# Designing a minibinder for a streptococcal acetyltransferase

The target is a GNAT family acetyltransferase from Streptococcus. Its site spans helices, loops and strands, mixing aromatic side chains with acidic ones.

Target sequence: MTREREPYPLEERTDLTVLEASTAHIEVIADFQMKAFKESKEQALHYAKGALEDENGKLYTVMRGDTVLSSCTVDFSTDYNYFYGFAVVEDCRGQGIGTYFMKRLVNQLIAENEKAFQIAVESANIAAKHLYEKLGFKEQTQVFYVKTLT

Starting binder, 86 residues: NSEEEVEEFVEELERRMEEFMAGVSKKDTFADARDRLDKVVEEMRKELREEYEKGVFSEEQAEFLEEVIPQLKQMYMDKLYAFFRQ

Predicted starting complex, target first:
Amino acid sequence: MTREREPYPLEERTDLTVLEASTAHIEVIADFQMKAFKESKEQALHYAKGALEDENGKLYTVMRGDTVLSSCTVDFSTDYNYFYGFAVVEDCRGQGIGTYFMKRLVNQLIAENEKAFQIAVESANIAAKHLYEKLGFKEQTQVFYVKTLT
Amino acid sequence: NSEEEVEEFVEELERRMEEFMAGVSKKDTFADARDRLDKVVEEMRKELREEYEKGVFSEEQAEFLEEVIPQLKQMYMDKLYAFFRQ
């Protein structure tokens, strides 16, 4: 799904801190990701460390105090800021953490580079698709010849 | 320089991408897999250039195949994003 570079109107939430993860954050982020993605601690640590070591990527988190509330990885190796590994908190619980985090991060990245935005979502994940559509992401409807030849 | 040769070349590119994807595991990081994908893409471009220099493809066919390769790369980049944080 793809989004243009239009910034969001956004009120800062003083109880929340959006930051780029460092080695000091790996343990607490891995604990969150272990639960969010239902994987072992070792696997979550491996992925978090790999994201920090990637020269063309960054791992981001939103925290309340010392508590990790969400995380997301951005790949910068293409023509897009490409989001992956985004754990989405549903707005129906009244918290809006995932929405705030995505908006805050997009606004920050608009200031840092000239790239538009993409996010990966599986076709079966209807809840995530609705959230991303509400955030202004659109599915790419262009089908290239490769699919018509297979 | 037949349509069959274009179709066979595309099928070979797709087969190589599937072979690449089958070799991706959770022991990799996203960056490791992305770097290997980039190498596969560069090999595909080299082979297209070589086949064109041999006269296998017309200029129009080679231009078409030059557009196939980045589309396949993007399709498989999307699979990597999903695999490593699904």

All structures here are predictions, and the binding outcomes are computed from them rather than measured. Each step mutates the working design, the best binder so far, and is judged against it.

## The binder's helices and tail

What does Glu19Asp do in the binder's first helix, where Glu19 has no lasting contact with the target? Predicted binding is about the same, and the mutation is dropped. Asp19 also lacks a partner, which may explain the tolerance, although binder Glu14 gains a hydrogen bond to target Tyr145.

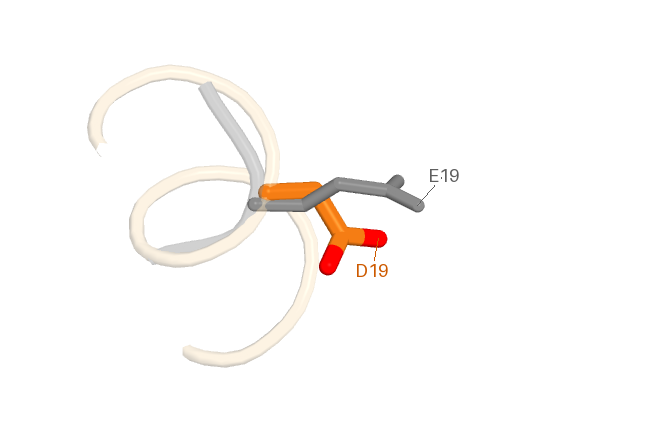
Glu19Asp, with the old side chain gray and the new one orange; target residues, blue in other close-ups, are too distant to draw. The close-ups each come from a single predicted structure, whose polar contacts are dashed; the discussion ignores those that don't recur across predictions.

What happens when Glu14Arg, Asp28Ser, Val68Phe and Tyr81Phe come together? Glu14 rests on target Val146, Val68 on target Tyr145, and Asp28 makes a backbone hydrogen bond to target His46. Tyr81 hydrogen-bonds to target Asp75 and lies against target Tyr82 and Tyr84. Predicted binding is far weaker, so the starting design stays. The variant cannot be placed reliably. Losing the tyrosine hydroxyl could matter, but no single mutation can be blamed.

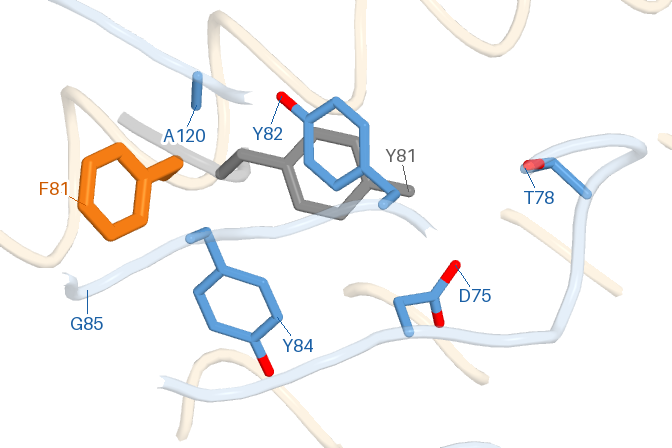
Tyr81Phe among target residues including Asp75, Tyr82 and Tyr84.

How does Ala82Leu fare in the third helix, where the alanine has no steady partner? The modelled interaction gets stronger, and Leu82 joins the working design. It lies against target Ala120, Val121 and Glu122, so the larger nonpolar side chain probably covers a loop beyond alanine's reach. Binder Tyr81 also meets target Ala120, and binder Gln74 hydrogen-bonds to target Gln118.

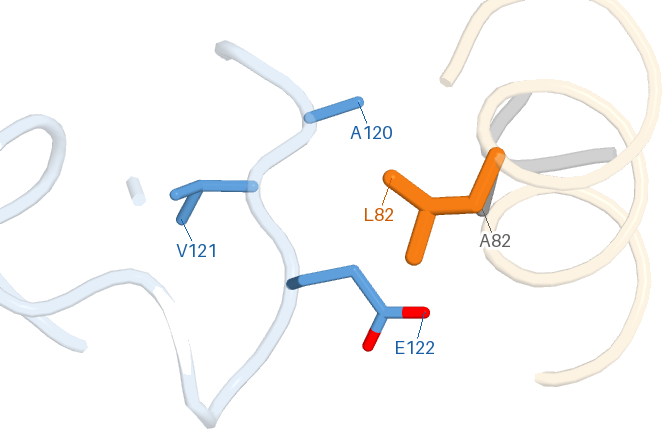
Ala82Leu beside target Ala120, Val121 and Glu122.

What about Phe30Met with Asp78Glu? Phe30 sits against target Asp75 and Tyr84, while Asp78 hydrogen-bonds to target Tyr82. The pair brings a predicted gain, and both are kept. Met30 only grazes the ring's former partners, Glu78 retains the hydrogen bond, and binder Gln74 loses its bond to target Gln118. These contacts do not explain the gain.

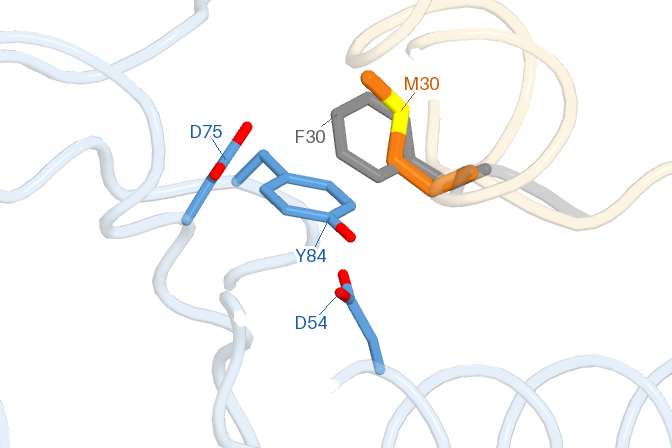
Phe30Met with target Asp54, Asp75 and Tyr84.

Do Glu5Arg and Asp35Ser matter, given that neither original residue holds a target contact? Predicted binding hardly moves, and neither is kept. The replacements make no steady contact either, suggesting that charge here has little influence.

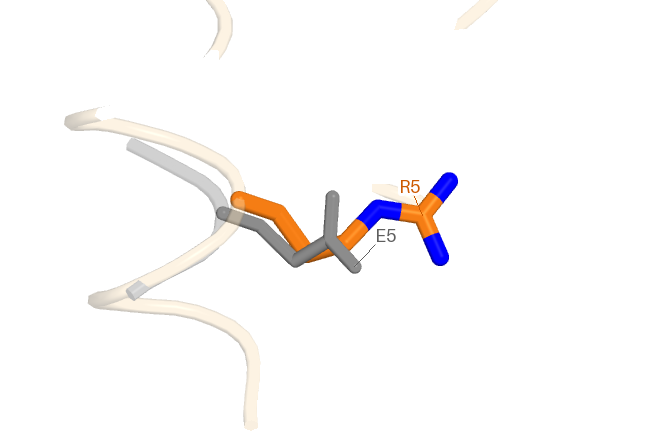
Glu5Arg, with no target residue near enough to show.

What follows from Ala31Ser, Arg34Glu, Val68Lys and Leu82His? Ala31 touches target Asp54, while Arg34 forms salt bridges with target Asp54 and Asp75 and leans on target Ser77. Val68 meets target Tyr145, and Leu82 covers the target's Ala120 loop. The predicted loss is large, and all are discarded. No dependable model of the complex emerges. Glu34 may repel the aspartates, and polar replacements may spoil nonpolar packing, but this step cannot separate those effects.

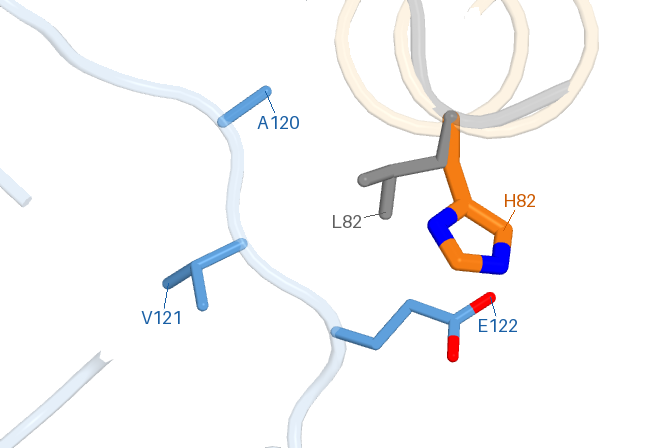
Leu82His, with the variant laid onto the earlier design's pose, beside target Ala120, Val121 and Glu122.

How do Glu7Gln, Glu18Ala, Gln74Glu and Gln86Ser fare together? Glu7 and Glu18 have no regular partners; Gln74 brushes target Gln118 and Gln142, and Gln86 brushes target Phe37 and Glu122. Predicted binding is stronger, and all four enter the working design. Gln7 and Ala18 remain unengaged, Glu74 adds only a faint touch on target Gln140, and Ser86 hydrogen-bonds to target Glu122. That bond is a plausible cause, though serine is not tested alone.

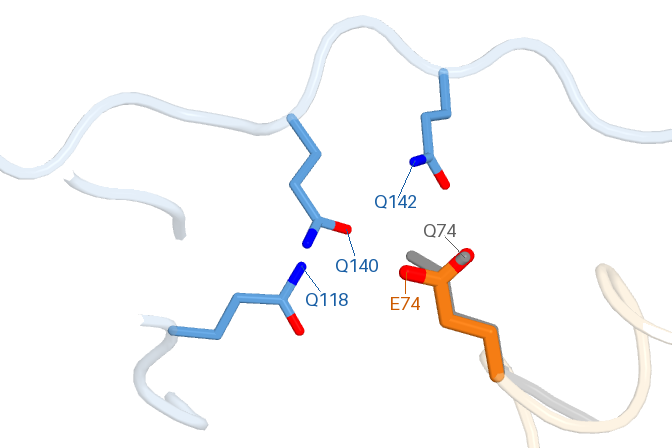
Gln74Glu near target Gln118, Gln140 and Gln142.

What if Tyr81Arg accompanies the reversal Ser86Gln? Tyr81 hydrogen-bonds to target Asp75 and nestles against it and target Tyr82, Tyr84 and Ala120; Ser86 bonds to target Glu122. The modelled interaction gets much weaker, and the working design stands. Arg81 forms a salt bridge with Asp75 and still meets the tyrosines, but loses Ala120, while Gln86 merely skims target Phe37 and Glu122. The charge pair apparently cannot make up for losing the ring, the serine's bond, or both.

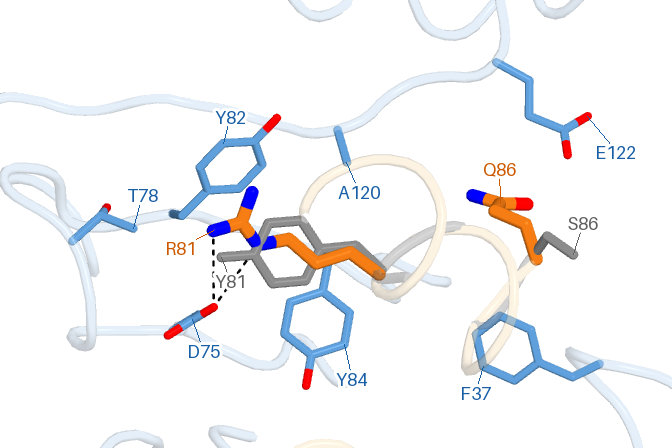
Tyr81Arg and Ser86Gln with target residues including Asp75, Tyr82, Tyr84, Ala120 and Glu122.

## The target's terminal stretch and acidic patch

What does Phe64Gln do, replacing a ring that lies on target Tyr145 and Lys147? Predicted binding is essentially unchanged, and Phe64 stays. Gln64 makes no lasting contact, so this packing seems dispensable.

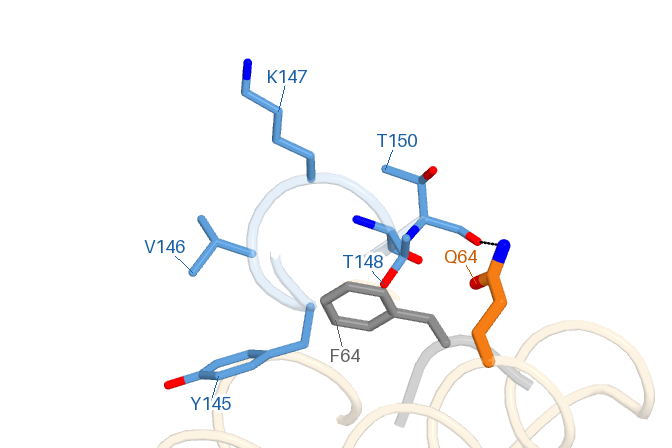
Phe64Gln beside target residues including Tyr145, Val146 and Lys147.

And the reversal Glu74Gln, where the glutamate lightly touches target Gln118, Gln140 and Gln142? The modelled interaction holds level, and Glu74 remains. Glutamine makes the same faint contacts, suggesting that the earlier four-mutation gain comes from among the other three.

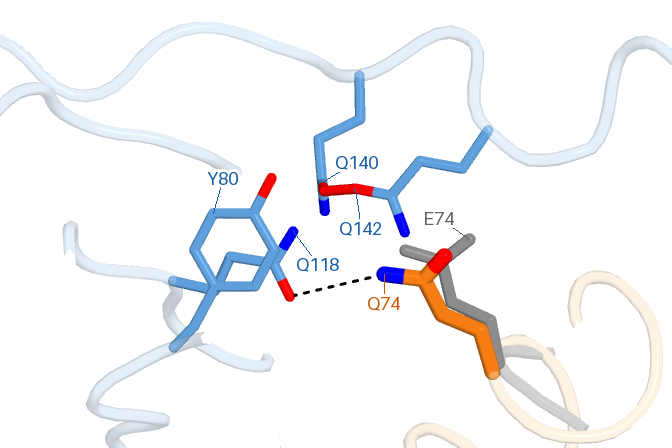
Glu74Gln with target Tyr80, Gln118, Gln140 and Gln142.

What happens with Met30Phe, given that methionine only grazes target Asp75 and Tyr84? There is no clear predicted gain or loss, so Met30 stays. The restored ring settles against both, and binder Phe84 meets target Tyr47, but binder Glu78 loses its hydrogen bond to target Tyr82. Since either residue serves at position 30, Asp78Glu probably accounts for the earlier paired gain, though that bond alone cannot explain it.

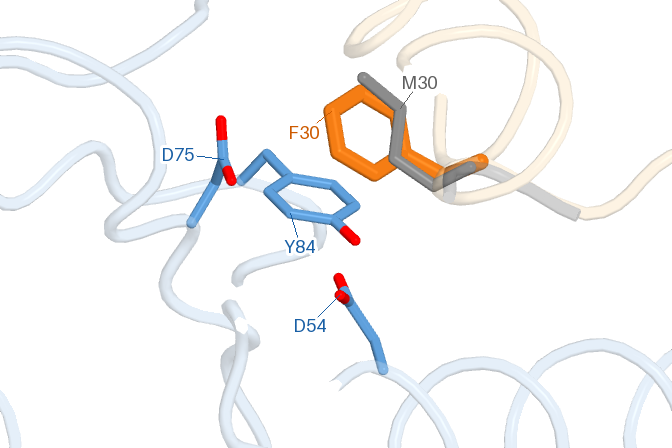
Met30Phe with target Asp54, Asp75 and Tyr84.

How does Phe64Leu compare, again replacing the ring on target Tyr145 and Lys147? Predicted binding stays much the same, and leucine is not adopted. Leu64 rests on target Leu149 instead, and binder Ser86 gains packing against target Glu122. As with glutamine, position 64 appears permissive.

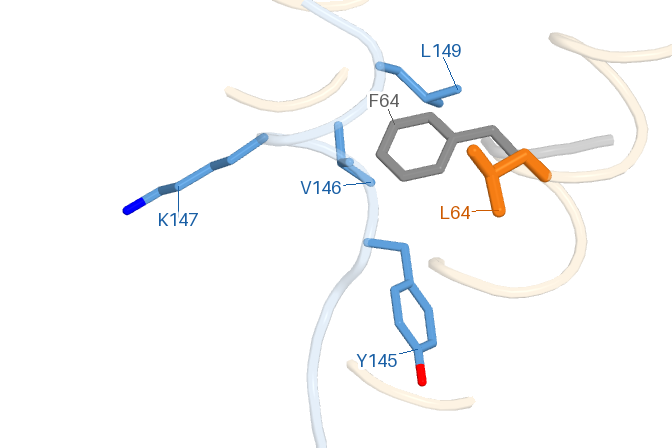
Phe64Leu near target Tyr145, Val146, Lys147 and Leu149.

What comes of Lys27Arg with Ala31Leu? Lys27 makes a backbone hydrogen bond to target His46, and Ala31 sits against target Asp54. Predicted binding is weaker, and both are rejected. Those contacts survive, and binder Thr29, Met30 and Phe64 gain packing on target His46, Tyr84 and Leu149, respectively, so the contacts offer no clear explanation. Bulky leucine may suit the aspartate's surroundings poorly, but its effect is not isolated.

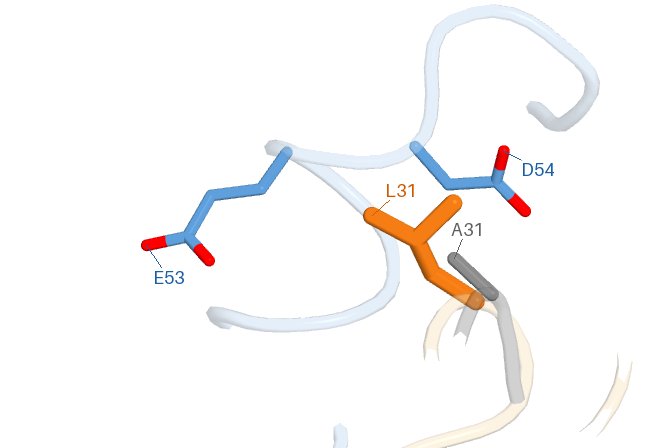
Ala31Leu beside target Glu53 and Asp54.

## The rim of the interface

Does Val6Ala change anything in the first helix, where valine has no persistent target contact? The modelled interaction is about as strong as before, and Val6 stays. Alanine is likewise unengaged, so the interface probably depends little on this side chain.

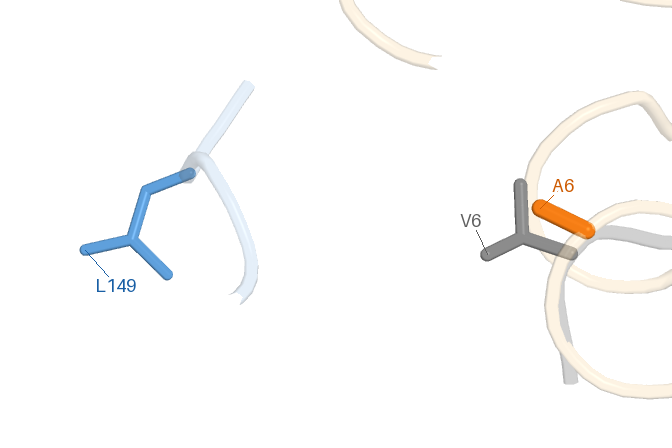
Val6Ala with target Leu149.

What about Met75Arg, at a third-helix position without a steady partner? Predicted binding shows little change, and the mutation is set aside. Arginine finds no partner either, which likely explains why its charge is tolerated.

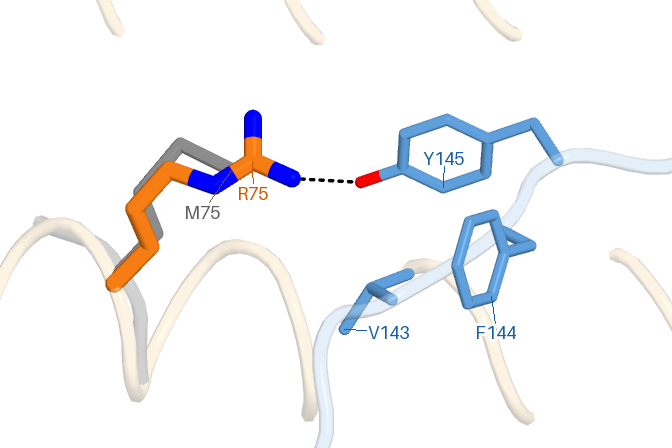
Met75Arg near target Val143, Phe144 and Tyr145.

What does the charge reversal Glu14Lys do, when the glutamate both hydrogen-bonds to target Tyr145 and rests against it? Predicted binding is again similar, and Glu14 is retained. Lys14 keeps neither contact, suggesting that they contribute little.

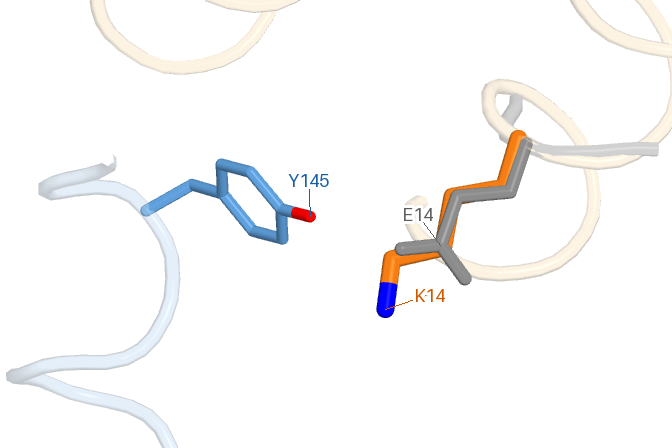
Glu14Lys beside target Tyr145.

## The whole interface

The best design carries Glu7Gln, Glu18Ala, Phe30Met, Gln74Glu, Asp78Glu, Ala82Leu and Gln86Ser. Its predicted binding is far stronger than the starting design's, and its interface is modelled with confidence.

Final sequence: NSEEEVQEFVEELERRMAEFMAGVSKKDTMADARDRLDKVVEEMRKELREEYEKGVFSEEQAEFLEEVIPQLKEMYMEKLYLFFRS

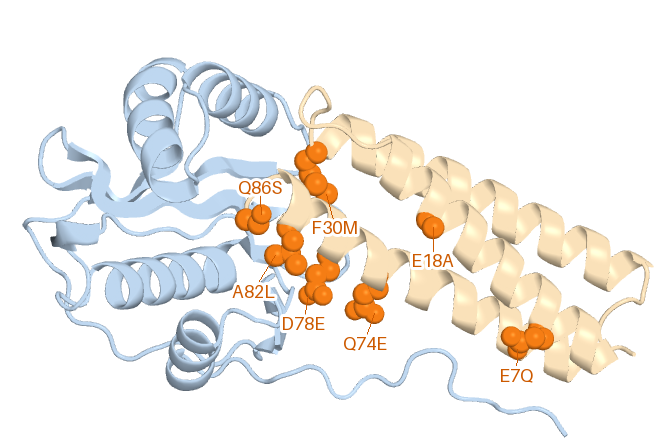
The final complex, with the target pale blue, the binder pale orange and side chains that differ from the start as orange spheres.

The predictions favor a nonpolar leucine at binder position 82, covering target Ala120 to Glu122, and glutamate over aspartate at 78, near target Tyr82. With less certainty, because the mutations come in groups, they favor tyrosine at 81 against target Asp75, Tyr82 and Tyr84, arginine at 34 bridging target Asp54 and Asp75, a small alanine at 31, and serine at 86 bonding to target Glu122.

The modelled interface also retains backbone hydrogen bonds from binder positions 26 to 28 to target Gln43 and His46. Binder Arg85, never mutated, pairs with target Glu39 and hydrogen-bonds to target Gln33 amid aromatic rings.

Binder positions 14, 30, 64 and 74 tolerate the single mutations tried. The predictions disfavor the combinations that remove Tyr81, put an acid at 34 alongside polar residues at 68 and 82, or add bulk at 27 and 31.